Antibody mutations against a polar site on bacterial ribosomal protein bS18

This site on bS18, a protein of the bacterial small ribosomal subunit, posed the problem of gripping a surface that water already solvates well. Its helices and loops presented amides and charged side chains, with aliphatic groups scattered among them. Covering polar groups costs hydration, which a binder must repay through hydrogen bonds, ion pairs and close packing.

Target sequence: MSSNILTQNDIQFVDYKDVDLLRQFMNPHGRIVSRKKTGLTAKQQRGVEAAIKRARFMGLLPYIQK

Starting antibody Fv: VH: EVQLLESGGRLVQPGGSLTLSCAASGFTFSNFAMSWLRQAPGKGLEWVSGITGGDGSTYYAASVKGRFTISRDNSKNTLYLQMNSLTADDTAVYYCAKDRLNQSRYILLYYWGQGTLVTVSS VL: DIQMTQSPSTLSASVGDRVNITCRASQSIGDYLAWYQQKPGKAPKFLMYKTDILRTGVPSRFSGSGSGTEFTLTISSLQPDDFATYYCQHGTKNSATFGQGTKVEIK

Here is the predicted structure of the unmutated complex.
Amino acid sequence: MSSNILTQNDIQFVDYKDVDLLRQFMNPHGRIVSRKKTGLTAKQQRGVEAAIKRARFMGLLPYIQK
Amino acid sequence: EVQLLESGGRLVQPGGSLTLSCAASGFTFSNFAMSWLRQAPGKGLEWVSGITGGDGSTYYAASVKGRFTISRDNSKNTLYLQMNSLTADDTAVYYCAKDRLNQSRYILLYYWGQGTLVTVSS
Amino acid sequence: DIQMTQSPSTLSASVGDRVNITCRASQSIGDYLAWYQQKPGKAPKFLMYKTDILRTGVPSRFSGSGSGTEFTLTISSLQPDDFATYYCQHGTKNSATFGQGTKVEIK
């Protein structure tokens, strides 16, 4: 019964090319935010993390250090 | 599930005013950008106005700027369109639409209501 | 202002046909283009975003391609449910512009 940005938009699969959606799960430094802040299920969090990692590898999202 | 229900469309004389409402449910209303669109009978789609989630910044198409005002009441989960100085060119079905993001870099009309008909005629 | 022009305006096709609908932007919009489907008397339905990212539940026979100024919506094998009017749309944070629509009719 999780209510989060994915469930409120009926998003079952987060495509790594969907960078505008993926940025919703990243802080200004480019780190992935915790499930506590996003309300994602464990399965949803894993999917988002995999998509972000793939998007970074493909050059669609930056790696940000600090 | 996301539901958007427009109301308030009716026959109005030229020069008149009208307020449309859109009741929203199934999502955290204040978190998402919203838009009004219209479609004149037998014609294509036209974006009319938008309002962001969060700070509530408002935007208007040139054809309605200065005459229409978009607003939202997050406590009532309701989007509004105040329409003034109506002309026959404003006759259309008006749609309420939800973006999937609270502050979009690009307007996306992810969910739509069923529409409400506004007719401007003598 | 960016103008969006669709072609053809009307397309007649039979079930099973491959259908292509073209959308042209008056200047480059990168890949930020969306497609919508509308049936008579109904609200539009969002199909895809960013040229080729389908909304959940849209059948895989729908696909998109293009970049810059030229974009194509393809239906690989037209089904009865696909007879509708299709609109392309580009938007910025403060405006949106639609093509004039392409009506797909049964032959």
């Amino acid at each position: 019964m999780s209510s989060n940005i994915l469930t409120q938009n009926d998003i079952q699969f987060v495509d790594y090319k969907d960078v505008d959606l993926l940025r919703q799960f990243m802080n200004p430094h480019g780190r992935i935010v915790s499930r506590k802040k996003t309300g994602l299920t464990a399965k949803q969090q894993r999917g988002v993390e995999a998509a972000i990692k793939r998007a970074r590898f493909m050059g669609l999202l930056p790696y940000i250090q600090k | 599930e996301v539901q958007l229900l427009e109301s308030g469309g009716r026959l109005v004389q030229p020069g008149g005013s009208l307020t449309l409402s859109c009741a929203a449910s199934g999502f955290t209303f204040s978190n998402f950008a919203m838009s009004w669109l219209r479609q004149a009978p037998g014609k294509g789609l036209e974006w009319v106005s938008g309002i962001t989630g969060g700070d509530g910044s408002t935007y208007y198409a040139a054809s309605v700027k200065g005459r229409f005002t978009i607003s939202r009441d997050n406590s009532k989960n309701t989007l509004y369109l105040q329409m003034n100085s109506l002309t026959a060119d404003d006759t259309a079905v008006y749609y309420c639409a939800k973006d999937r993001l609270n502050q979009s870099r690009y307007i996306l009309l992810y969910y739509w209501g069923q529409g409400t008909l506004v007719t401007v005629s003598s | 202002d960016i103008q969006m022009t669709q072609s053809p305006s009307t397309l007649s096709a039979s079930v099973g046909d491959r259908v292509n609908i073209t959308c042209r932007a008056s200047q480059s919009i990168g890949d930020y283009l969306a497609w919508y489907q509308q049936k008579p008397g109904k609200a539009p339905k969002f199909l895809m975003y960013k040229t080729d990212i389908l909304r959940t539940g849209v059948p895989s026979r729908f696909s998109g391609s293009g970049s810059g100024t030229e974009f194509t919506l393809t239906i690989s094998s037209l089904q009865p449910d696909d007879f509708a009017t299709y609109y392309c749309q580009h938007g910025t944070k403060n405006s949106a512009t639609f093509g004039q629509g392409t009506k797909v009719e049964i032959k």

All structures and binding effects here were computed, and none was tested experimentally. Numbering is sequential along each chain and follows no antibody scheme. Each candidate was made from, and compared with, the incumbent, the best design so far.

1. Arginine went in place of heavy-chain Phe32, a CDR-H1 residue that lay against target Ile5 and Gln8. The mutation was expected to lower affinity and was dropped. Arginine hydrogen-bonded to Gln8, and a bond to the target's Asn9 backbone passed from heavy-chain Tyr111 to Tyr110. The new polar contact apparently could not repay the lost ring packing.

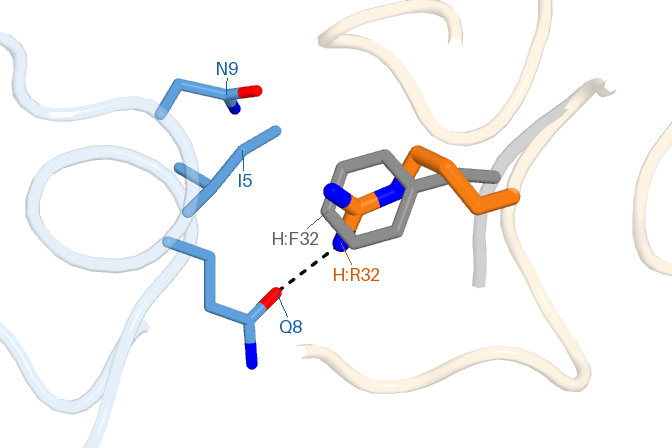
Arginine (orange) in place of heavy-chain Phe32 (gray), with target Ile5, Gln8 and Asn9 (blue). Throughout, dashed lines are the polar contacts of just the one model drawn; only those that persist from model to model count as bonds in the text.

2. This candidate had tyrosine in place of heavy-chain Phe27 in CDR-H1 and asparagine in place of light-chain Thr56 in CDR-L2. The old residues touched target Gln8 and Gln12, respectively. The pair was a predicted improvement and became the incumbent. Both contacts persisted, and Asn56 added a hydrogen bond to target Asp10, though this comparison could not assign credit to either mutation.

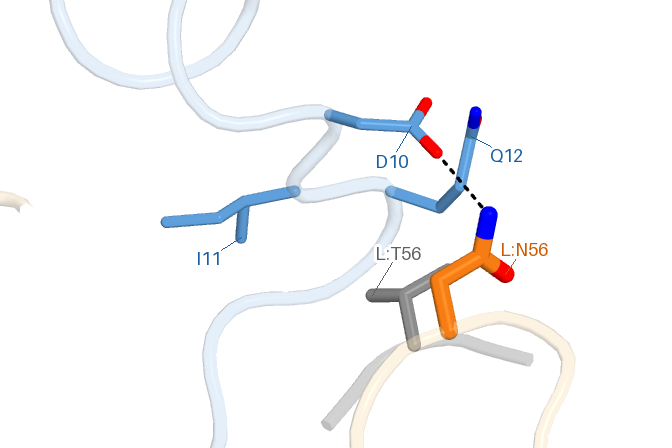
Asparagine in place of light-chain Thr56, with target Asp10, Ile11 and Gln12.

3. Leucine went in place of heavy-chain Asn102, a CDR-H3 residue with no persistent target contact. The computed binding verdict was favorable, and the mutation was kept. Leucine made no lasting contact either, so the contacts did not explain the gain.

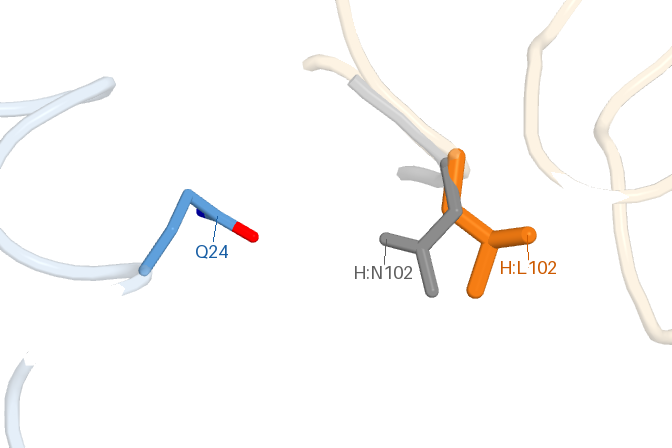
Leucine in place of heavy-chain Asn102, with target Gln24.

4. Phenylalanine in place of heavy-chain Tyr111 in CDR-H3 came with glutamate in place of light-chain Tyr49 in the framework. Tyr111 rested on target Asn9 and hydrogen-bonded to its backbone, while Tyr49 touched and hydrogen-bonded to target Asp18. Predicted affinity was conserved, and the incumbent stayed. Phe111 still met Asn9, but Glu49 put negative charge beside Asp18. New heavy-chain contacts, from Lys98 to the target's Gln8 backbone and from Tyr110 to target Ile11, may have offset that repulsion and some packing lost elsewhere.

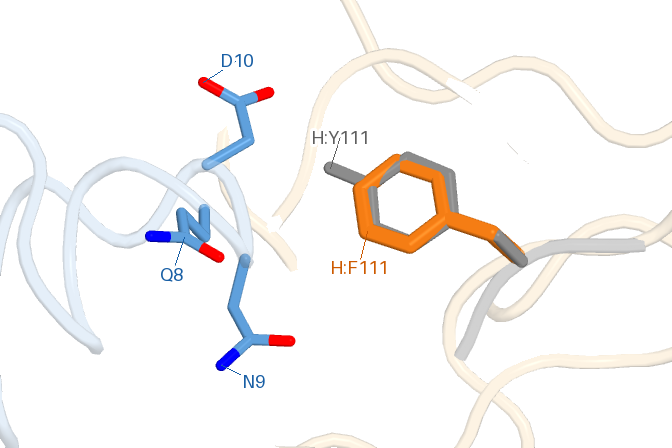
Phenylalanine in place of heavy-chain Tyr111, with target Gln8, Asn9 and Asp10.

5. Valine went in place of heavy-chain Thr28, which hydrogen-bonded to target Gln8 from CDR-H1, and isoleucine in place of light-chain Asp52, which formed a salt bridge with target Lys17 from CDR-L2. The variant was modelled to bind less tightly than the incumbent. Both side chains now offered only packing, although Val28 kept its backbone bond, and heavy-chain Arg105 lost a salt bridge to target Asp20. Covering polar groups with hydrocarbon probably cost more than a new bond from light-chain Tyr49 to Asp20 returned.

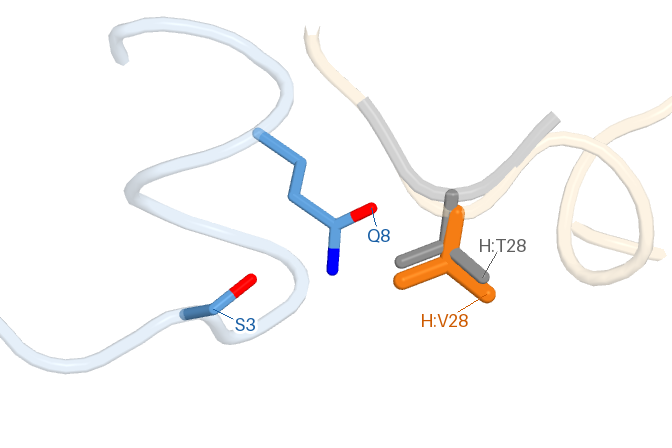
Valine in place of heavy-chain Thr28, with target Ser3 and Gln8.

6. This candidate had tryptophan in place of heavy-chain Leu101, which touched target Gln24 from CDR-H3, and tyrosine in place of light-chain Asn56, which engaged target Asp10 and Gln12. Predicted recognition was far poorer than in the incumbent. The complex could not be modelled reliably, leaving the new contacts unknown. Either large ring may have crowded the interface.

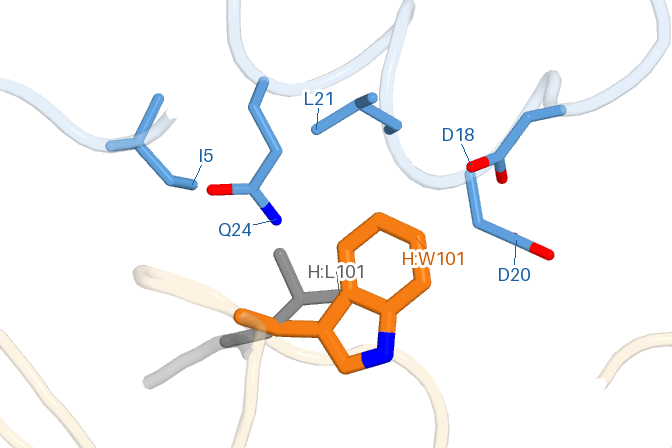
Tryptophan in place of heavy-chain Leu101, with target Asp20, Leu21 and Gln24.

7. In CDR-H3, leucine went in place of heavy-chain Arg100 and glycine in place of heavy-chain Tyr111. Both old residues touched and hydrogen-bonded to target Asn9, and Arg100 also formed a salt bridge with target Asp18. The mutations were expected to lower affinity sharply. No dependable binding arrangement emerged, plausibly because support for Asn9 and Asp18 was removed together.

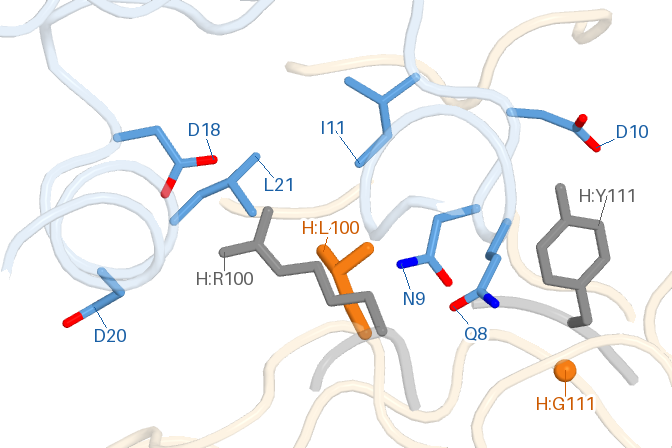
Leucine and glycine in place of heavy-chain Arg100 and Tyr111, with target residues including Asn9 and Asp18.

8. Phenylalanine in place of heavy-chain Tyr111 was tried alone, removing the hydroxyl from a residue that bonded to the target's Asn9 backbone. It was predicted to be a wash and was not kept. The ring stayed against Asn9, suggesting that packing mattered more than the bond. Light-chain Asn56 also lost its bond to target Asp10 without evident cost.

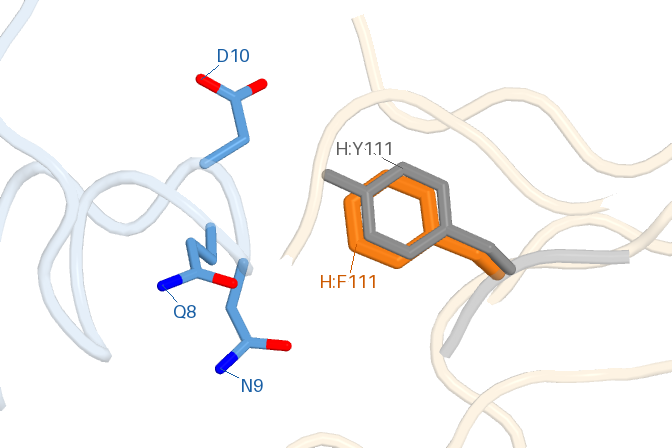
Phenylalanine in place of heavy-chain Tyr111, beside target Gln8, Asn9 and Asp10.

9. Aspartate went in place of heavy-chain Tyr110, whose ring leaned on target Asn9 from CDR-H3. The computed binding verdict was strongly unfavorable, and the antibody could not be placed with confidence. A short carboxylate would give up the ring's packing and be costly to bury, which may explain the loss.

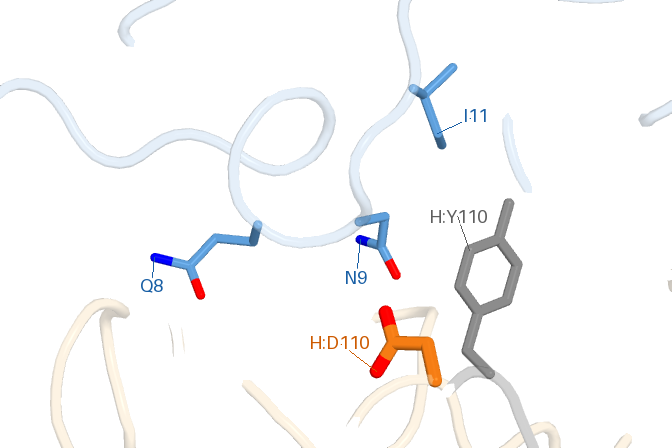
Aspartate in place of heavy-chain Tyr110, with target Gln8, Asn9 and Ile11.

10. Phenylalanine went in place of heavy-chain Tyr110, the same neighbor of target Asn9. Predicted affinity improved, and this candidate became the incumbent. The ring kept Asn9 and reached target Ile11, while heavy-chain Lys98 gained a hydrogen bond to the target's Gln8 backbone. Without its hydroxyl, the ring probably sat more comfortably against the aliphatic isoleucine.

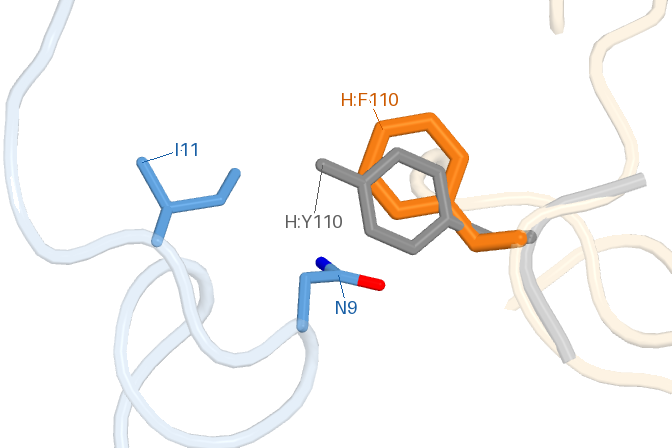
Phenylalanine in place of heavy-chain Tyr110, with target Asn9 and Ile11.

11. Phenylalanine in place of heavy-chain Tyr27 restored the starting residue at a contact with target Gln8. The variant was modelled to bind about as tightly as the incumbent, which kept its tyrosine. Either ring covered Gln8, suggesting that the gain in candidate 2 owed more to light-chain Asn56.

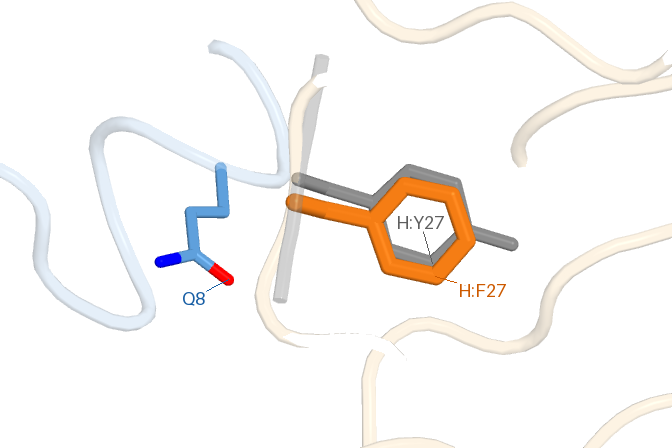
Phenylalanine in place of heavy-chain Tyr27, with target Gln8.

12. Tyrosine went in place of light-chain Asp52, the salt-bridge partner of target Lys17. Predicted recognition roughly equalled that of the incumbent, and aspartate stayed. Tyrosine lay against Lys17, while light-chain Ile53 lost its contact there. Ring packing along the lysine may have compensated for an ion pair of modest worth.

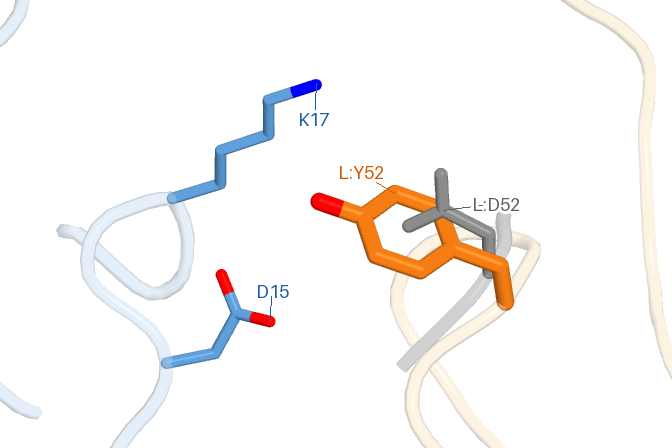
Tyrosine in place of light-chain Asp52, with target Asp15 and Lys17.

13. This candidate had isoleucine in place of heavy-chain Tyr111, which covered target Asn9 and bonded to its backbone. The mutation was expected to lower affinity. Isoleucine only grazed target Gln8, and heavy-chain Phe110 lost Asn9 too, although heavy-chain Val2 gained contact with Gln8. A branched side chain apparently could not supply the ring's reach and flat face.

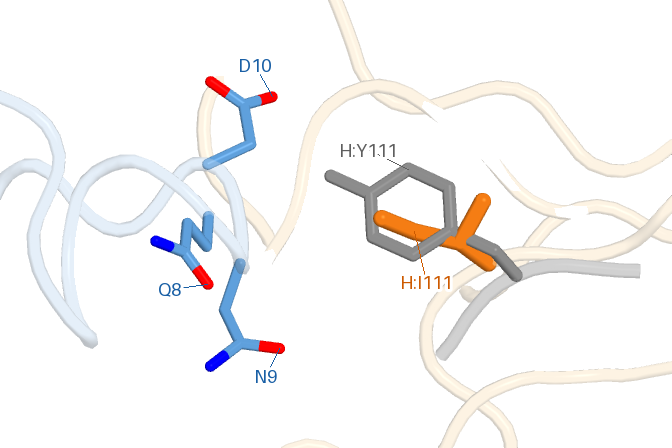
Isoleucine in place of heavy-chain Tyr111, with target Gln8, Asn9 and Asp10.

14. Phenylalanine in place of heavy-chain Tyr27, beside target Gln8, came with tyrosine in place of heavy-chain Arg100, the partner of target Asn9 and Asp18. The pair was predicted to make little difference and was not adopted. Phe27 still touched Gln8. Tyr100 kept the Asn9 contacts, lay against Asp18 and target Leu21, and hydrogen-bonded to Asp18. This probably balanced the loss of the salt bridge and of bonds from heavy-chain Lys98 and light-chain Lys50 to the target backbone.

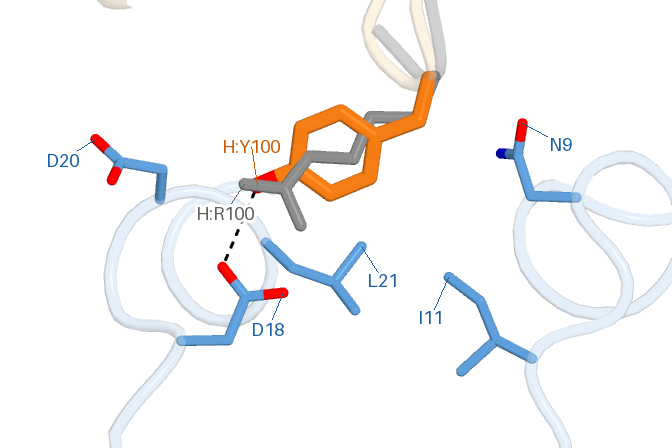
Tyrosine in place of heavy-chain Arg100, with target Asn9, Asp18 and Leu21.

15. Phenylalanine again went in place of heavy-chain Tyr111, the ring hydrogen-bonded to target Asn9, now with Phe110 as its neighbor. The computed binding verdict was neutral, and tyrosine stayed. Packing against Asn9 survived without the bond, again implying a dispensable hydroxyl.

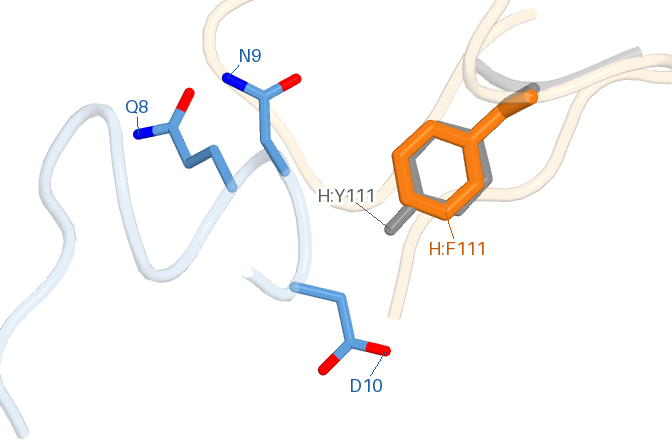
Phenylalanine in place of heavy-chain Tyr111, near target Gln8, Asn9 and Asp10.

16. Serine went in place of heavy-chain Arg100, which spanned target Asn9 and Asp18. Predicted affinity was compromised. Serine kept the backbone bond to Asn9 but lost the packing and salt bridge, and heavy-chain Tyr111 lost its bond to Asn9. Since tyrosine had been tolerated, the position seemed to need reach and a partner for Asp18 more than charge itself.

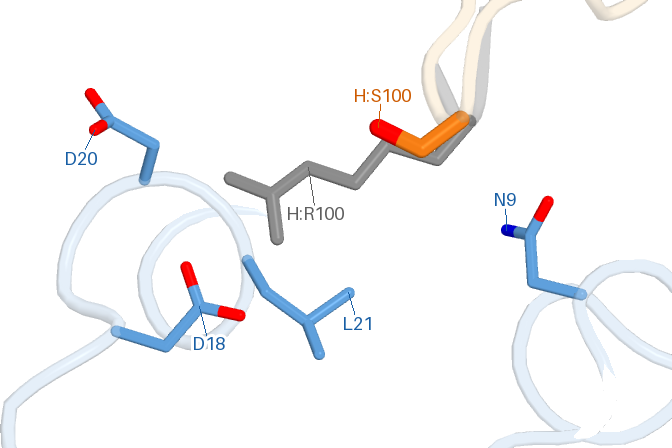
Serine in place of heavy-chain Arg100, with target Asn9, Asp18, Asp20 and Leu21.

17. Alanine went in place of heavy-chain Leu101, which by now rested against target Leu21 and Gln24. The variant was modelled to bind less tightly than the incumbent. Alanine merely brushed Gln24, its methyl group presumably too short to preserve the hydrophobic contact with Leu21.

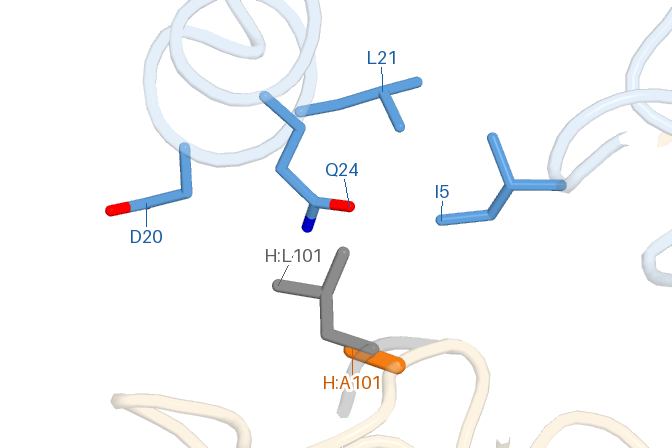
Alanine in place of heavy-chain Leu101, with target Ile5, Asp20, Leu21 and Gln24.

18. This candidate had proline in place of heavy-chain Phe32, which covered target Ile5 and Gln8, and asparagine in place of heavy-chain Tyr111, which held target Asn9. Predicted recognition was far poorer than in the incumbent. Proline made no lasting contact, and asparagine scarcely reached Asn9. Heavy-chain Lys98, Arg100 and Phe110 also lost contacts, suggesting that removing both rings loosened the surrounding interface.

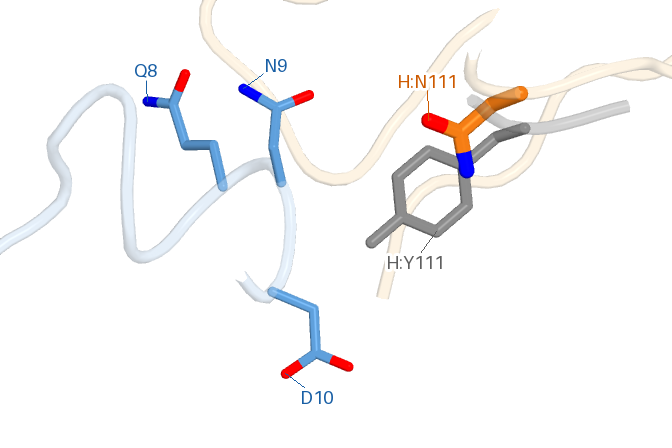
Asparagine in place of heavy-chain Tyr111, with target Gln8, Asn9 and Asp10.

The best design was candidate 10, whose mutations gave it heavy-chain Tyr27, Leu102 and Phe110 and light-chain Asn56. It was predicted to bind far better than the starting antibody, with moderate confidence in its modelled interface.

Final sequence: VH: EVQLLESGGRLVQPGGSLTLSCAASGYTFSNFAMSWLRQAPGKGLEWVSGITGGDGSTYYAASVKGRFTISRDNSKNTLYLQMNSLTADDTAVYYCAKDRLLQSRYILLFYWGQGTLVTVSS VL: DIQMTQSPSTLSASVGDRVNITCRASQSIGDYLAWYQQKPGKAPKFLMYKTDILRNGVPSRFSGSGSGTEFTLTISSLQPDDFATYYCQHGTKNSATFGQGTKVEIK

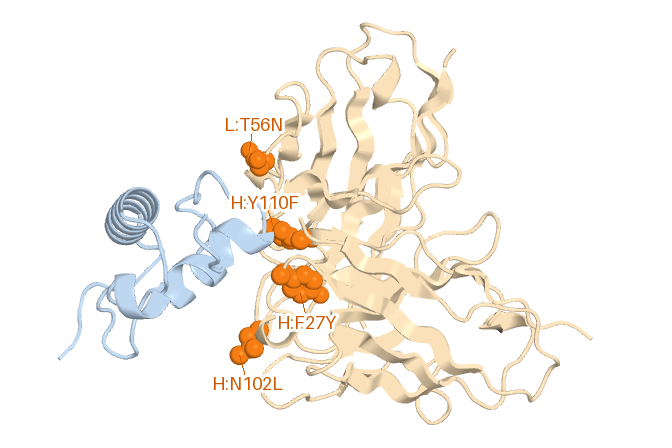
The final complex, with the target pale blue, the binder pale orange and side chains that differ from the start as orange spheres.

The predictions favored a binder that surrounded target Gln8 and Asn9 with aromatic rings, alongside hydrogen bonds from heavy-chain Thr28, Lys98 and the backbone of residue 100. On the heavy chain, that meant phenylalanine at 32 and 110, and either phenylalanine or tyrosine at 27 and 111. Position 100 suited a long side chain able to bond with target Asp18, whether arginine or tyrosine. Leucine was preferred at 101, against target Leu21 and Gln24, and for unexplained reasons at 102. On the light chain, asparagine appeared preferable at 56, while 52 accepted aspartate or tyrosine opposite target Lys17.

The predictions disfavored the charged residues tried at heavy-chain 32 and 110, short side chains at 100 and 101, and loss of the ring at 111. They also disfavored larger rings at heavy-chain 101 and light-chain 56, and aliphatic residues at heavy-chain 28 and light-chain 52, though those mutations were tried only in pairs.